# Substitutions in an antibody Fv against a Sutterellaceae transcriptional regulator

Target, a transcriptional regulator from Sutterellaceae: MTLDQFLKQVGRGSAKKLAEAVGVPTSNVSMWRSGKQRPPADKCKLIEQATLGAVTRKELRPDIFD

Starting Fv, with VH and VL each numbered sequentially: VH: EVQLVESGGGLVQPGGSLRLSCAASGFTDDNYYMHWVRQAPGKGLEWVGAIDTGNGDTNYADSVKGRFTISADTSKNTAYLQMNSLRAEDTAVYYCARGGSKIIPYVPFYWGQGTLVTVSS VL: DIQMTQSPSSLSASVGDRVTITCRASQVIDNELAWYQQKPGKAPKLLIYARAILFSGVPSRFSGSGSGTDFTLTISSLQPEDFATYYCQQAYSLPLTFGQGTKVEIK

Folding the sequences together gives this model.
């Protein structure tokens, strides 16, 4: 599933909690959700871990991960 | 492979004490919620309490507040449930159950096999 | 505390049947609902969290729906390994609370 779909589904405070888990400002998560920026490769692995595999590194950066 | 193993259950008289342990292995992080959930024979699931291993905060069900204490030793990947002033109604299988991530703090994702506590004269 | 009420308490079904279990919260819990499967002598196993997100390794025949106070677990085609007791759990606030369980038995 997409990052935006996951965060909407989890609901309240999920973007802030993800930002804390990944070690970035919440604004970075907002940019990743909207597609204005793509997450770096090392953050893709952390996002995959924090979402328990629901949002994969391949889905986040198919240009980097097979 | 992730695993949770409870130990320390047994037979104890009313008013007695017992300490349960929950050893975790296969996890890559040390900042999570550890929950204790119990199930009386033939009954449903009852949340007992939890610890946030990141800051040490604990929360308890009203039925056990003041009698039970949850702690954790992250260097051993182990959580504990100290049970004092035990009553017959505390008789249950006790599960430890770990949250998956702080994004979803109140969902126990991974469960141990349980340990039986019997409180009887 | 938020009370969770499951329906039915038990049901009998055949392999291949579509099974529906409902769960009602005593107050609005948004999407913060989980479903568990428990077999006799075993620990509960998470199926679904956040109302509709399948946990890793859970077969796609399991699905969750609903919102607010009323939630549904659906098994689209019951398999022999699906005979178990199912619990809902609200994840909105402490204390965590579970439904009383729904036993799914072979017909």
């Amino acid at each position: 599933m997409t990052l935006d779909q996951f965060l909407k589904q989890v609901g309240r405070g999920s973007a802030k909690k993800l930002a804390e888990a990944v070690g970035v400002p919440t604004s970075n998560v907002s940019m990743w959700r909207s597609g204005k920026q793509r997450p770096p490769a090392d953050k893709c692995k952390l996002i995959e871990q924090a979402t328990l595999g629901a949002v994969t590194r391949k889905e986040l950066r198919p240009d980097i991960f097979d | 492979e992730v695993q949770l193993v409870e130990s320390g259950g047994g037979l104890v008289q009313p008013g007695g004490s017992l300490r349960l342990s929950c050893a975790a292995s296969g996890f890559t992080d040390d900042n999570y919620y550890m929950h204790w959930v119990r199930q009386a024979p033939g009954k449903g699931l009852e949340w007992v309490g939890a610890i946030d291993t990141g800051n040490g905060d604990t929360n308890y069900a009203d039925s056990v507040k003041g009698r039970f204490t949850i702690s954790a030793d992250t260097s051993k990947n182990t959580a504990y449930l100290q049970m004092n002033s035990l009553r017959a109604e505390d008789t249950a299988v006790y599960y430890c159950a770990r949250g998956g991530s702080k994004i979803i703090p109140y969902v126990p994702f991974y469960w141990g096999q349980g340990t039986l506590v019997t409180v009887s004269s | 505390d938020i009370q969770m009420t499951q329906s039915p308490s038990s049901l009998s079904a055949s392999v291949g049947d579509r099974v529906t279990i409902t769960c009602r919260a005593s107050q609005v819990i948004d999407n913060e609902l989980a479903w568990y499967q428990q077999k006799p002598g075993k620990a509960p196993k998470l199926l679904i969290y956040a109302r509709a997100i399948l946990f890793s390794g859970v077969p796609s025949r399991f699905s969750g729906s609903g919102s607010g106070t009323d939630f549904t677990l659906t098994i689209s085609s019951l398999q022999p390994e699906d005979f178990a007791t199912y619990y809902c759990q609200q994840a909105y606030s402490l204390p965590l609370t579970f439904g009383q369980g729904t036993k799914v038995e072979i017909k």

All structures and binding effects here were computed rather than measured, and may be mistaken.

## Trial 1: tyrosine in place of VH Ile104; serine in place of VL Arg51, valine of VL Ile53, isoleucine of VL Tyr92

The predicted outcome was a large loss of binding. The original residues had touched target Met1, Phe6, Gln9, Val10 and Arg12. The variant could not be placed reliably, leaving the cause unclear.

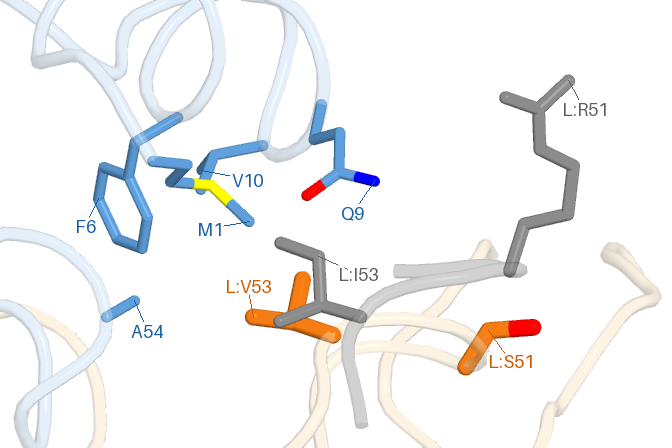
VL Val53 and Ser51 near target Met1, Phe6 and Gln9, with old side chains gray, new ones orange and target residues blue. These views use one predicted model apiece and draw its polar contacts as dashes; only those that persist from model to model count as bonds in the text.

## Trial 2: tyrosine in place of VH Lys102, valine of VH Ile103; lysine in place of VL Arg51, threonine of VL Ile53

These substitutions were expected to weaken binding. VH Ile103 had rested against target Lys17, Leu18 and Ala50, and VL Ile53 against Met1, Phe6 and Gln9. Smaller side chains may have covered these patches less well, but no dependable structure emerged.

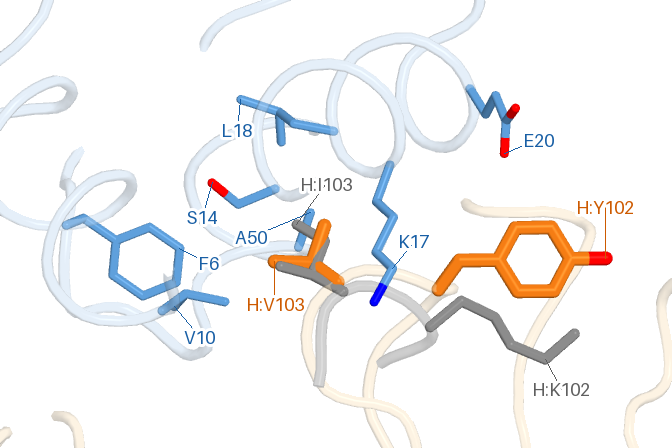
VH Val103 and Tyr102 near target Lys17, Leu18 and Ala50.

## Trial 3: threonine in place of VH Ser101; aspartate in place of VL Tyr92

This variant was modelled as about as effective a binder as the starting design, which was retained. VH Thr101 kept the hydrogen bond to target Ala50's backbone and also reached Leu52. VL Asp92 gave up tyrosine's contact with target Arg12, and VH Ile104 left Val10, so gains and losses may have cancelled.

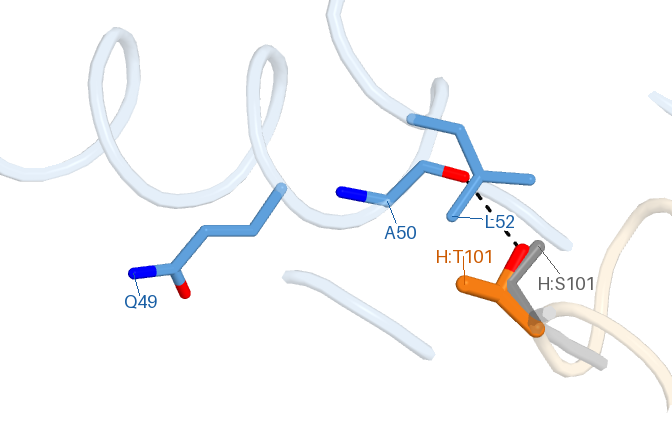
VH Thr101 beside target Ala50 and Leu52.

## Trial 4: glutamine in place of VL Arg51

Predicted affinity rose sharply, making this the best design so far. Both arginine and glutamine hydrogen-bonded to target Gln9, while VH Ile103 gained a contact with Ser14. A shorter, neutral amide may have made that bond with less cost in flexibility and desolvation.

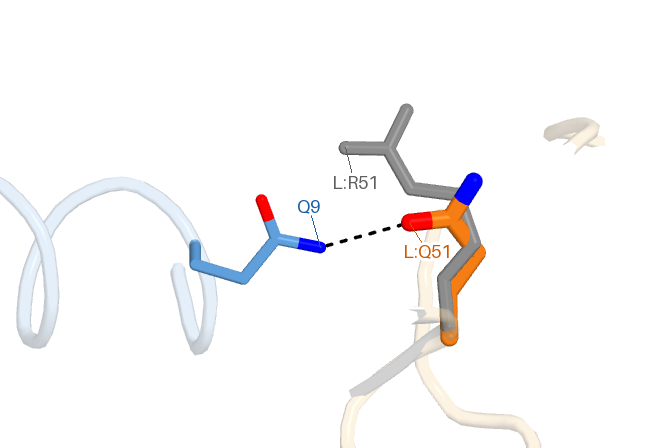
VL Gln51 beside target Gln9.

## Trial 5: leucine in place of VH Ile103, tyrosine of VH Phe109; tyrosine in place of VL Phe55, threonine of VL Leu94

The computed outcome was a gain in binding, and all four substitutions were carried forward. VH Leu103 added target Phe6 to its contacts with Ser14, Lys17, Leu18 and Ala50, perhaps because leucine branches farther from the backbone. VH Tyr109 stayed on target Leu52, VL Tyr55 grazed it, and VL Thr94 remained uninvolved.

VH Ile104 moved from target Val10 to Leu52. VL Tyr49 also reached Leu52 and bonded to Thr51's backbone, while VH Ser101 lost its hold on Ala50. No single substitution could be credited.

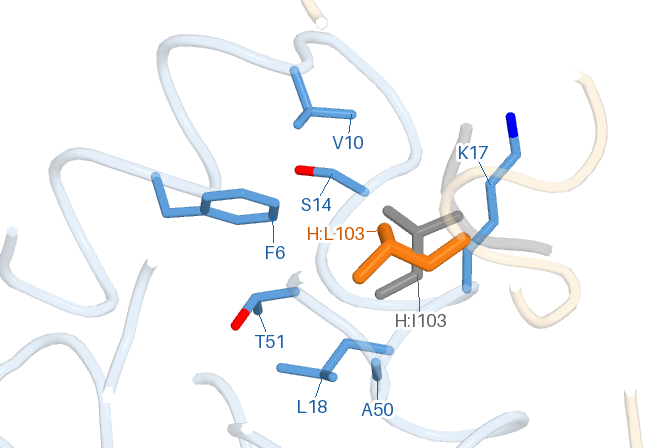
VH Leu103 among target Phe6, Ser14, Lys17, Leu18 and Ala50.

## Trial 6: glycine in place of VH Ser101; threonine in place of VL Ile53

This pair was expected to weaken binding greatly. VH Gly101 lost only faint contacts, though it may have loosened its loop. VL Thr53 merely brushed target Met1, Phe6 and Gln9, where isoleucine had fitted closely, suggesting that a hydroxyl suited this largely nonpolar patch poorly.

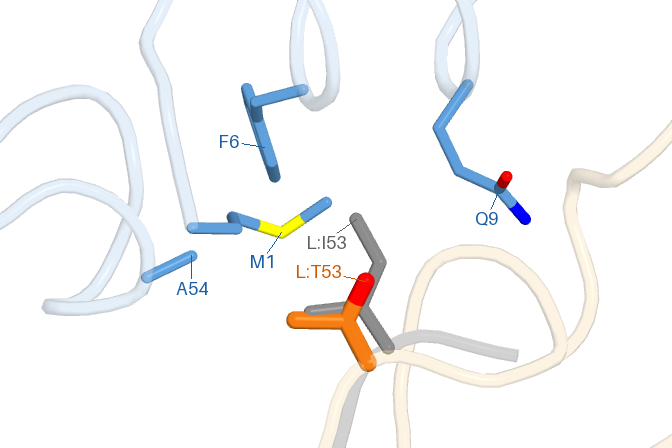
VL Thr53 near target Met1, Phe6, Gln9 and Ala54.

## Trial 7: isoleucine in place of VL Asn31, leucine of VL Ala50

The variant was a far weaker predicted binder than the best design so far. VL Asn31, Ala50 and Gln51 had all hydrogen-bonded to target Gln9, and all three bonds vanished. VL Ile31 lay against Gln9 and VL Leu50 against Phe6, but nonpolar bulk apparently could not replace that network.

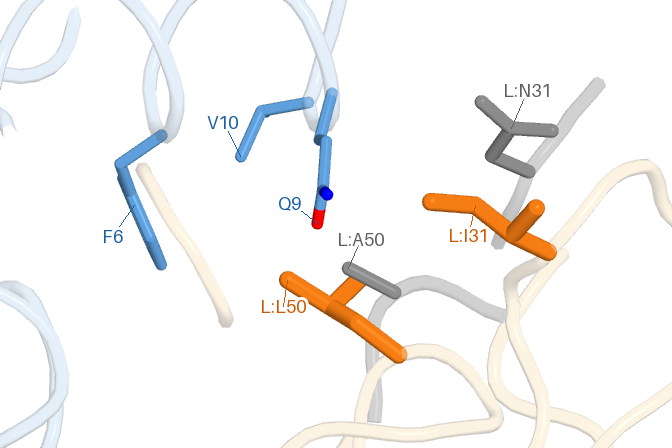
VL Leu50 and Ile31 near target Phe6, Gln9 and Val10.

## Trial 8: tyrosine in place of VH Thr28; leucine in place of VL Tyr49

Computed affinity fell steeply. VH Tyr28 lost threonine's hydrogen bond to target Gln49. VL Leu49, lacking tyrosine's ring and hydroxyl, lost Phe6 and the bond to Thr51's backbone, and scarcely reached Leu52. Either loss could have mattered.

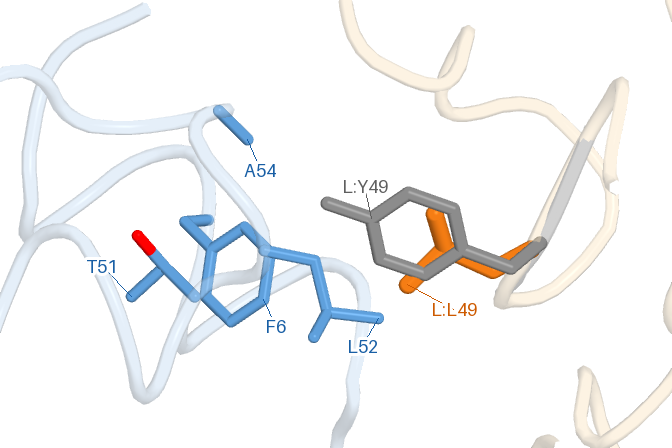
VL Leu49 near target Phe6, Thr51 and Leu52.

## Trial 9: isoleucine in place of VH Leu103, tyrosine of VH Ile104; tryptophan in place of VL Tyr49, phenylalanine of VL Ile53

The predicted outcome was a large loss of binding. The replaced residues had clustered around target Phe6 and Leu52. Three larger side chains might have crowded this area, but the variant's position was too uncertain to tell.

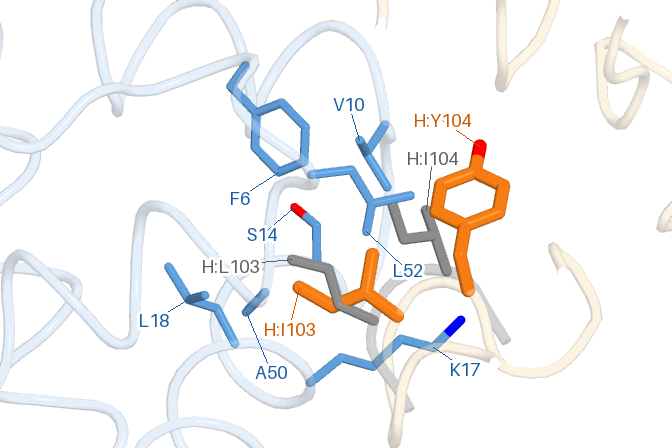
VH Ile103 and Tyr104 near target Phe6, Leu18 and Leu52.

## Trial 10: arginine in place of VH Lys102, lysine of VH Leu103, tyrosine of VH Val107; glutamine in place of VL Ile53

These substitutions were expected to weaken binding severely. No trustworthy complex emerged. Plausibly, charge at VH 103 and polarity at VL 53 disfavored burial against target Phe6, which both original residues had touched.

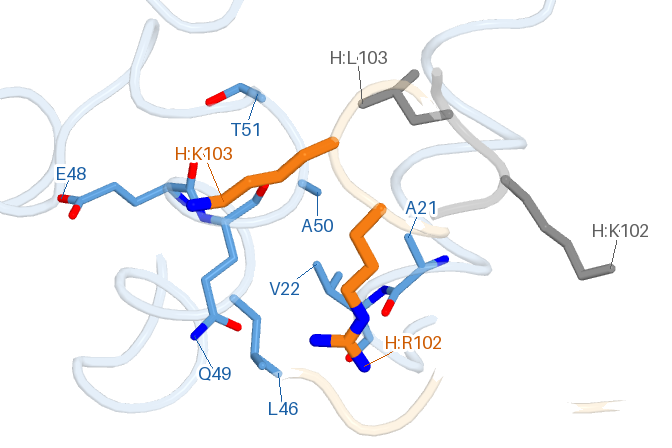
VH Lys103 and Arg102, laid onto the earlier design's pose, near target Ala21, Gln49 and Ala50.

## Trial 11: leucine in place of VH Tyr109

This variant was modelled as roughly equal to the best design so far and was not kept. Leucine lay against target Leu52 as tyrosine had, suggesting that a ring was unnecessary. VH Ser101 regained target Ala50 and VH Ile104 regained Val10, without evident benefit.

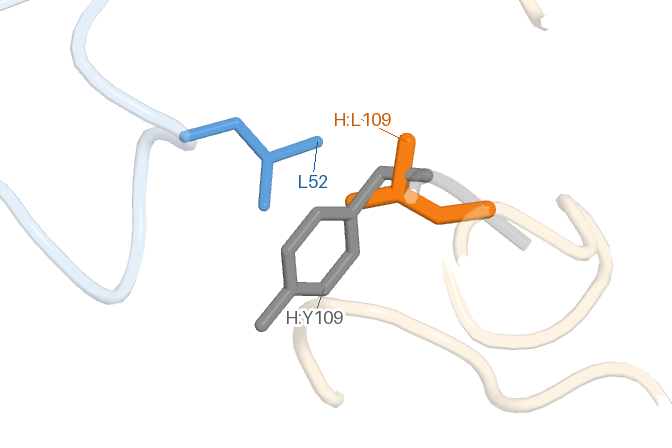
VH Leu109 against target Leu52.

## Trial 12: methionine in place of VH Leu103; histidine in place of VL Gln51

Predicted affinity dropped sharply. VH Met103 kept all of leucine's partners and added target Val10, while VL His51 still bonded to Gln9. The contacts did not explain the loss.

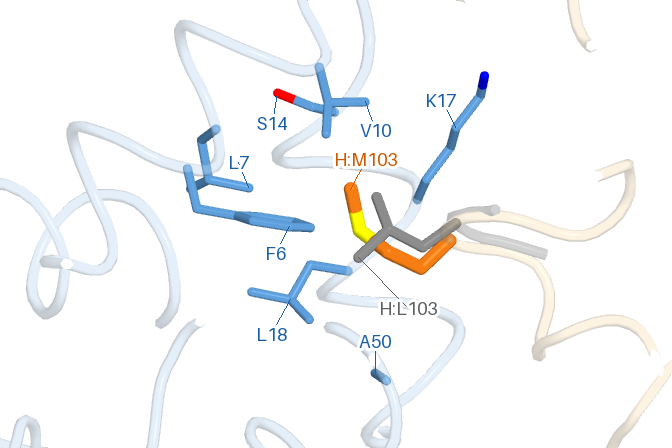
VH Met103 among target Phe6, Val10, Lys17 and Leu18.

## Trial 13: leucine in place of VH Ile104; aspartate in place of VL Glu32

The computed outcome was a gain in binding, and both substitutions joined the best design so far. VH Leu104 kept target Leu52 and added Thr51. VL Asp32 grazed Val10, where glutamate had made no lasting contact, and VL Tyr49 lost Phe6. Leucine's shape may have fitted better, though neither substitution was tested alone.

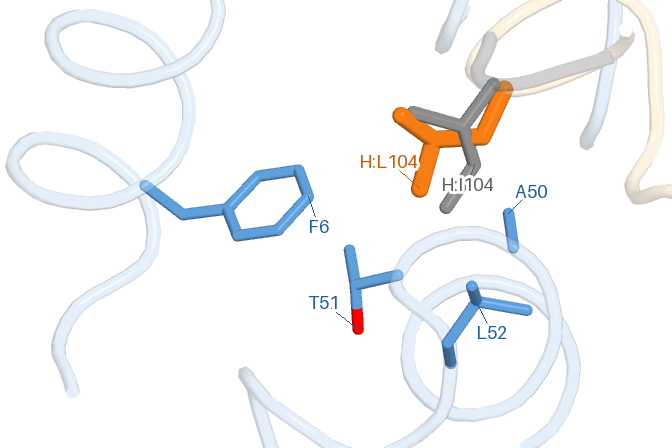
VH Leu104 beside target Thr51 and Leu52.

## Trial 14: serine in place of VL Ala52

This substitution was expected to leave binding essentially unchanged and was not kept. Serine hydrogen-bonded to target Gln9, which alanine had only skimmed. The new bond perhaps just repaid the cost of displacing water.

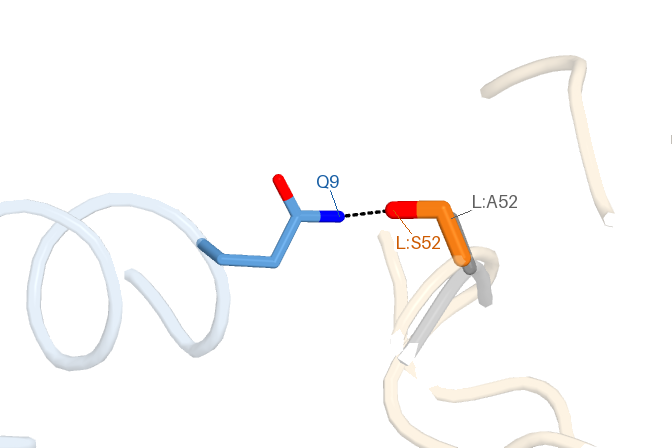
VL Ser52 beside target Gln9.

## Trial 15: valine in place of VH Ser101, glutamate of VH Lys102; glycine in place of VL Asp32, valine of VL Ile53

The variant was about as strong a predicted binder as the best design so far, which stood. VH Val101 settled against target Ala21 and Ala50, and VL Tyr49 regained Phe6. However, VH Glu102 approached the like-charged target Glu20, VH Leu103 lost Phe6 and Ala50, and VL Gly32 made no lasting contact. VL Val53 kept Met1 and Phe6 but lost Gln9. These effects may have balanced.

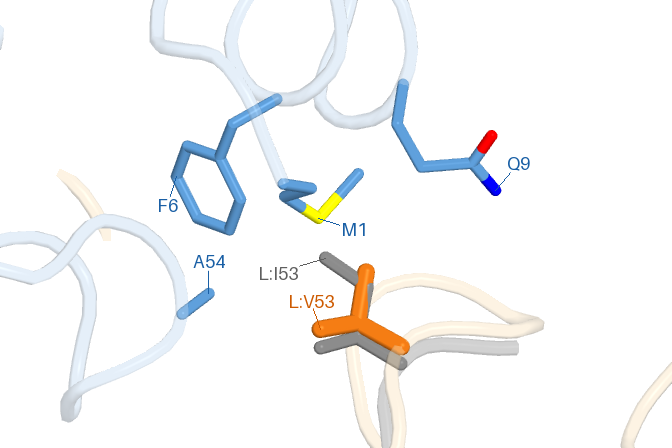
VL Val53 near target Met1, Phe6 and Gln9.

## Trial 16: alanine in place of VH Asp29, glutamate of VH Leu103; methionine in place of VL Asp32, aspartate of VL Tyr49

Computed affinity fell far below that of the best design so far, and no reliable structure was obtained. VH Leu103 had covered target Phe6 and Leu18, and VL Tyr49 had covered Leu52. Carboxylates would probably be costly to bury at either site.

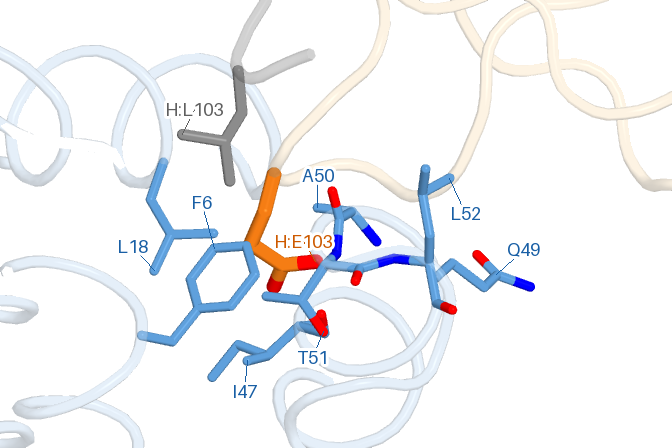
VH Glu103, laid onto the earlier design's pose, near target Phe6, Leu18 and Ala50.

## Trial 17: tryptophan in place of VL Tyr49, serine of VL Ala50

The predicted outcome was a large loss of binding. VL Ser50 preserved the backbone hydrogen bond to target Gln9. VL Trp49 spread across Phe6, Thr51, Leu52 and Ala54 but lost tyrosine's bond to Thr51's backbone, which may have mattered more than the added surface.

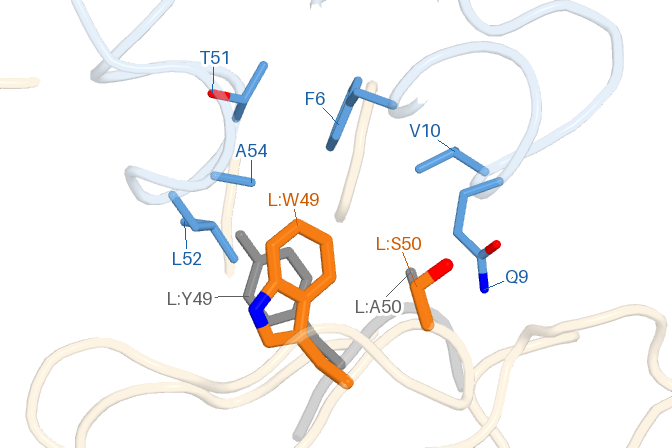
VL Trp49 and Ser50 near target Phe6, Gln9, Thr51 and Leu52.

## The final design

The best design came from trial 13 and was predicted to bind far better than the start, with a confidently modelled interface. It carried VH Leu103, Leu104 and Tyr109, and VL Asp32, Gln51, Tyr55 and Thr94.

Final sequence: VH: EVQLVESGGGLVQPGGSLRLSCAASGFTDDNYYMHWVRQAPGKGLEWVGAIDTGNGDTNYADSVKGRFTISADTSKNTAYLQMNSLRAEDTAVYYCARGGSKLLPYVPYYWGQGTLVTVSS VL: DIQMTQSPSSLSASVGDRVTITCRASQVIDNDLAWYQQKPGKAPKLLIYAQAILYSGVPSRFSGSGSGTDFTLTISSLQPEDFATYYCQQAYSTPLTFGQGTKVEIK

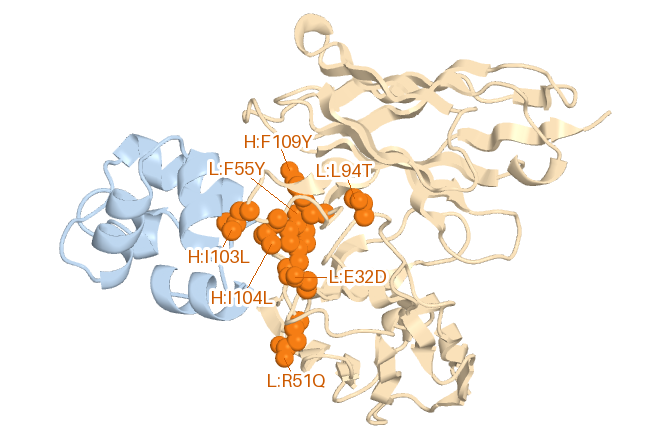
The final complex, with the target pale blue, the binder pale orange and substituted side chains as orange spheres.

## What this target wants from a binder

The predictions favored medium-sized nonpolar side chains: leucine at VH 103 against target Phe6, Ser14, Lys17, Leu18 and Ala50; leucine at VH 104 against Thr51 and Leu52; and isoleucine, or possibly valine, at VL 53 against Met1 and Phe6. Either tyrosine or leucine served at VH 109 against Leu52.

They also favored neutral hydrogen-bonding partners: VH Thr28 for target Gln49, VL Tyr49 for Thr51's backbone, and VL Asn31, the Ala50 backbone and Gln51 for Gln9. Glutamine at VL 51 was the only predicted gain traced to a single substitution.

The predictions argued against charge at VH 103, tyrosine at VH 104, polar residues at VL 53, bulk at VL 50 and replacing VL Tyr49, although each was tried only alongside other substitutions. Extra contacts alone did not ensure stronger predicted binding.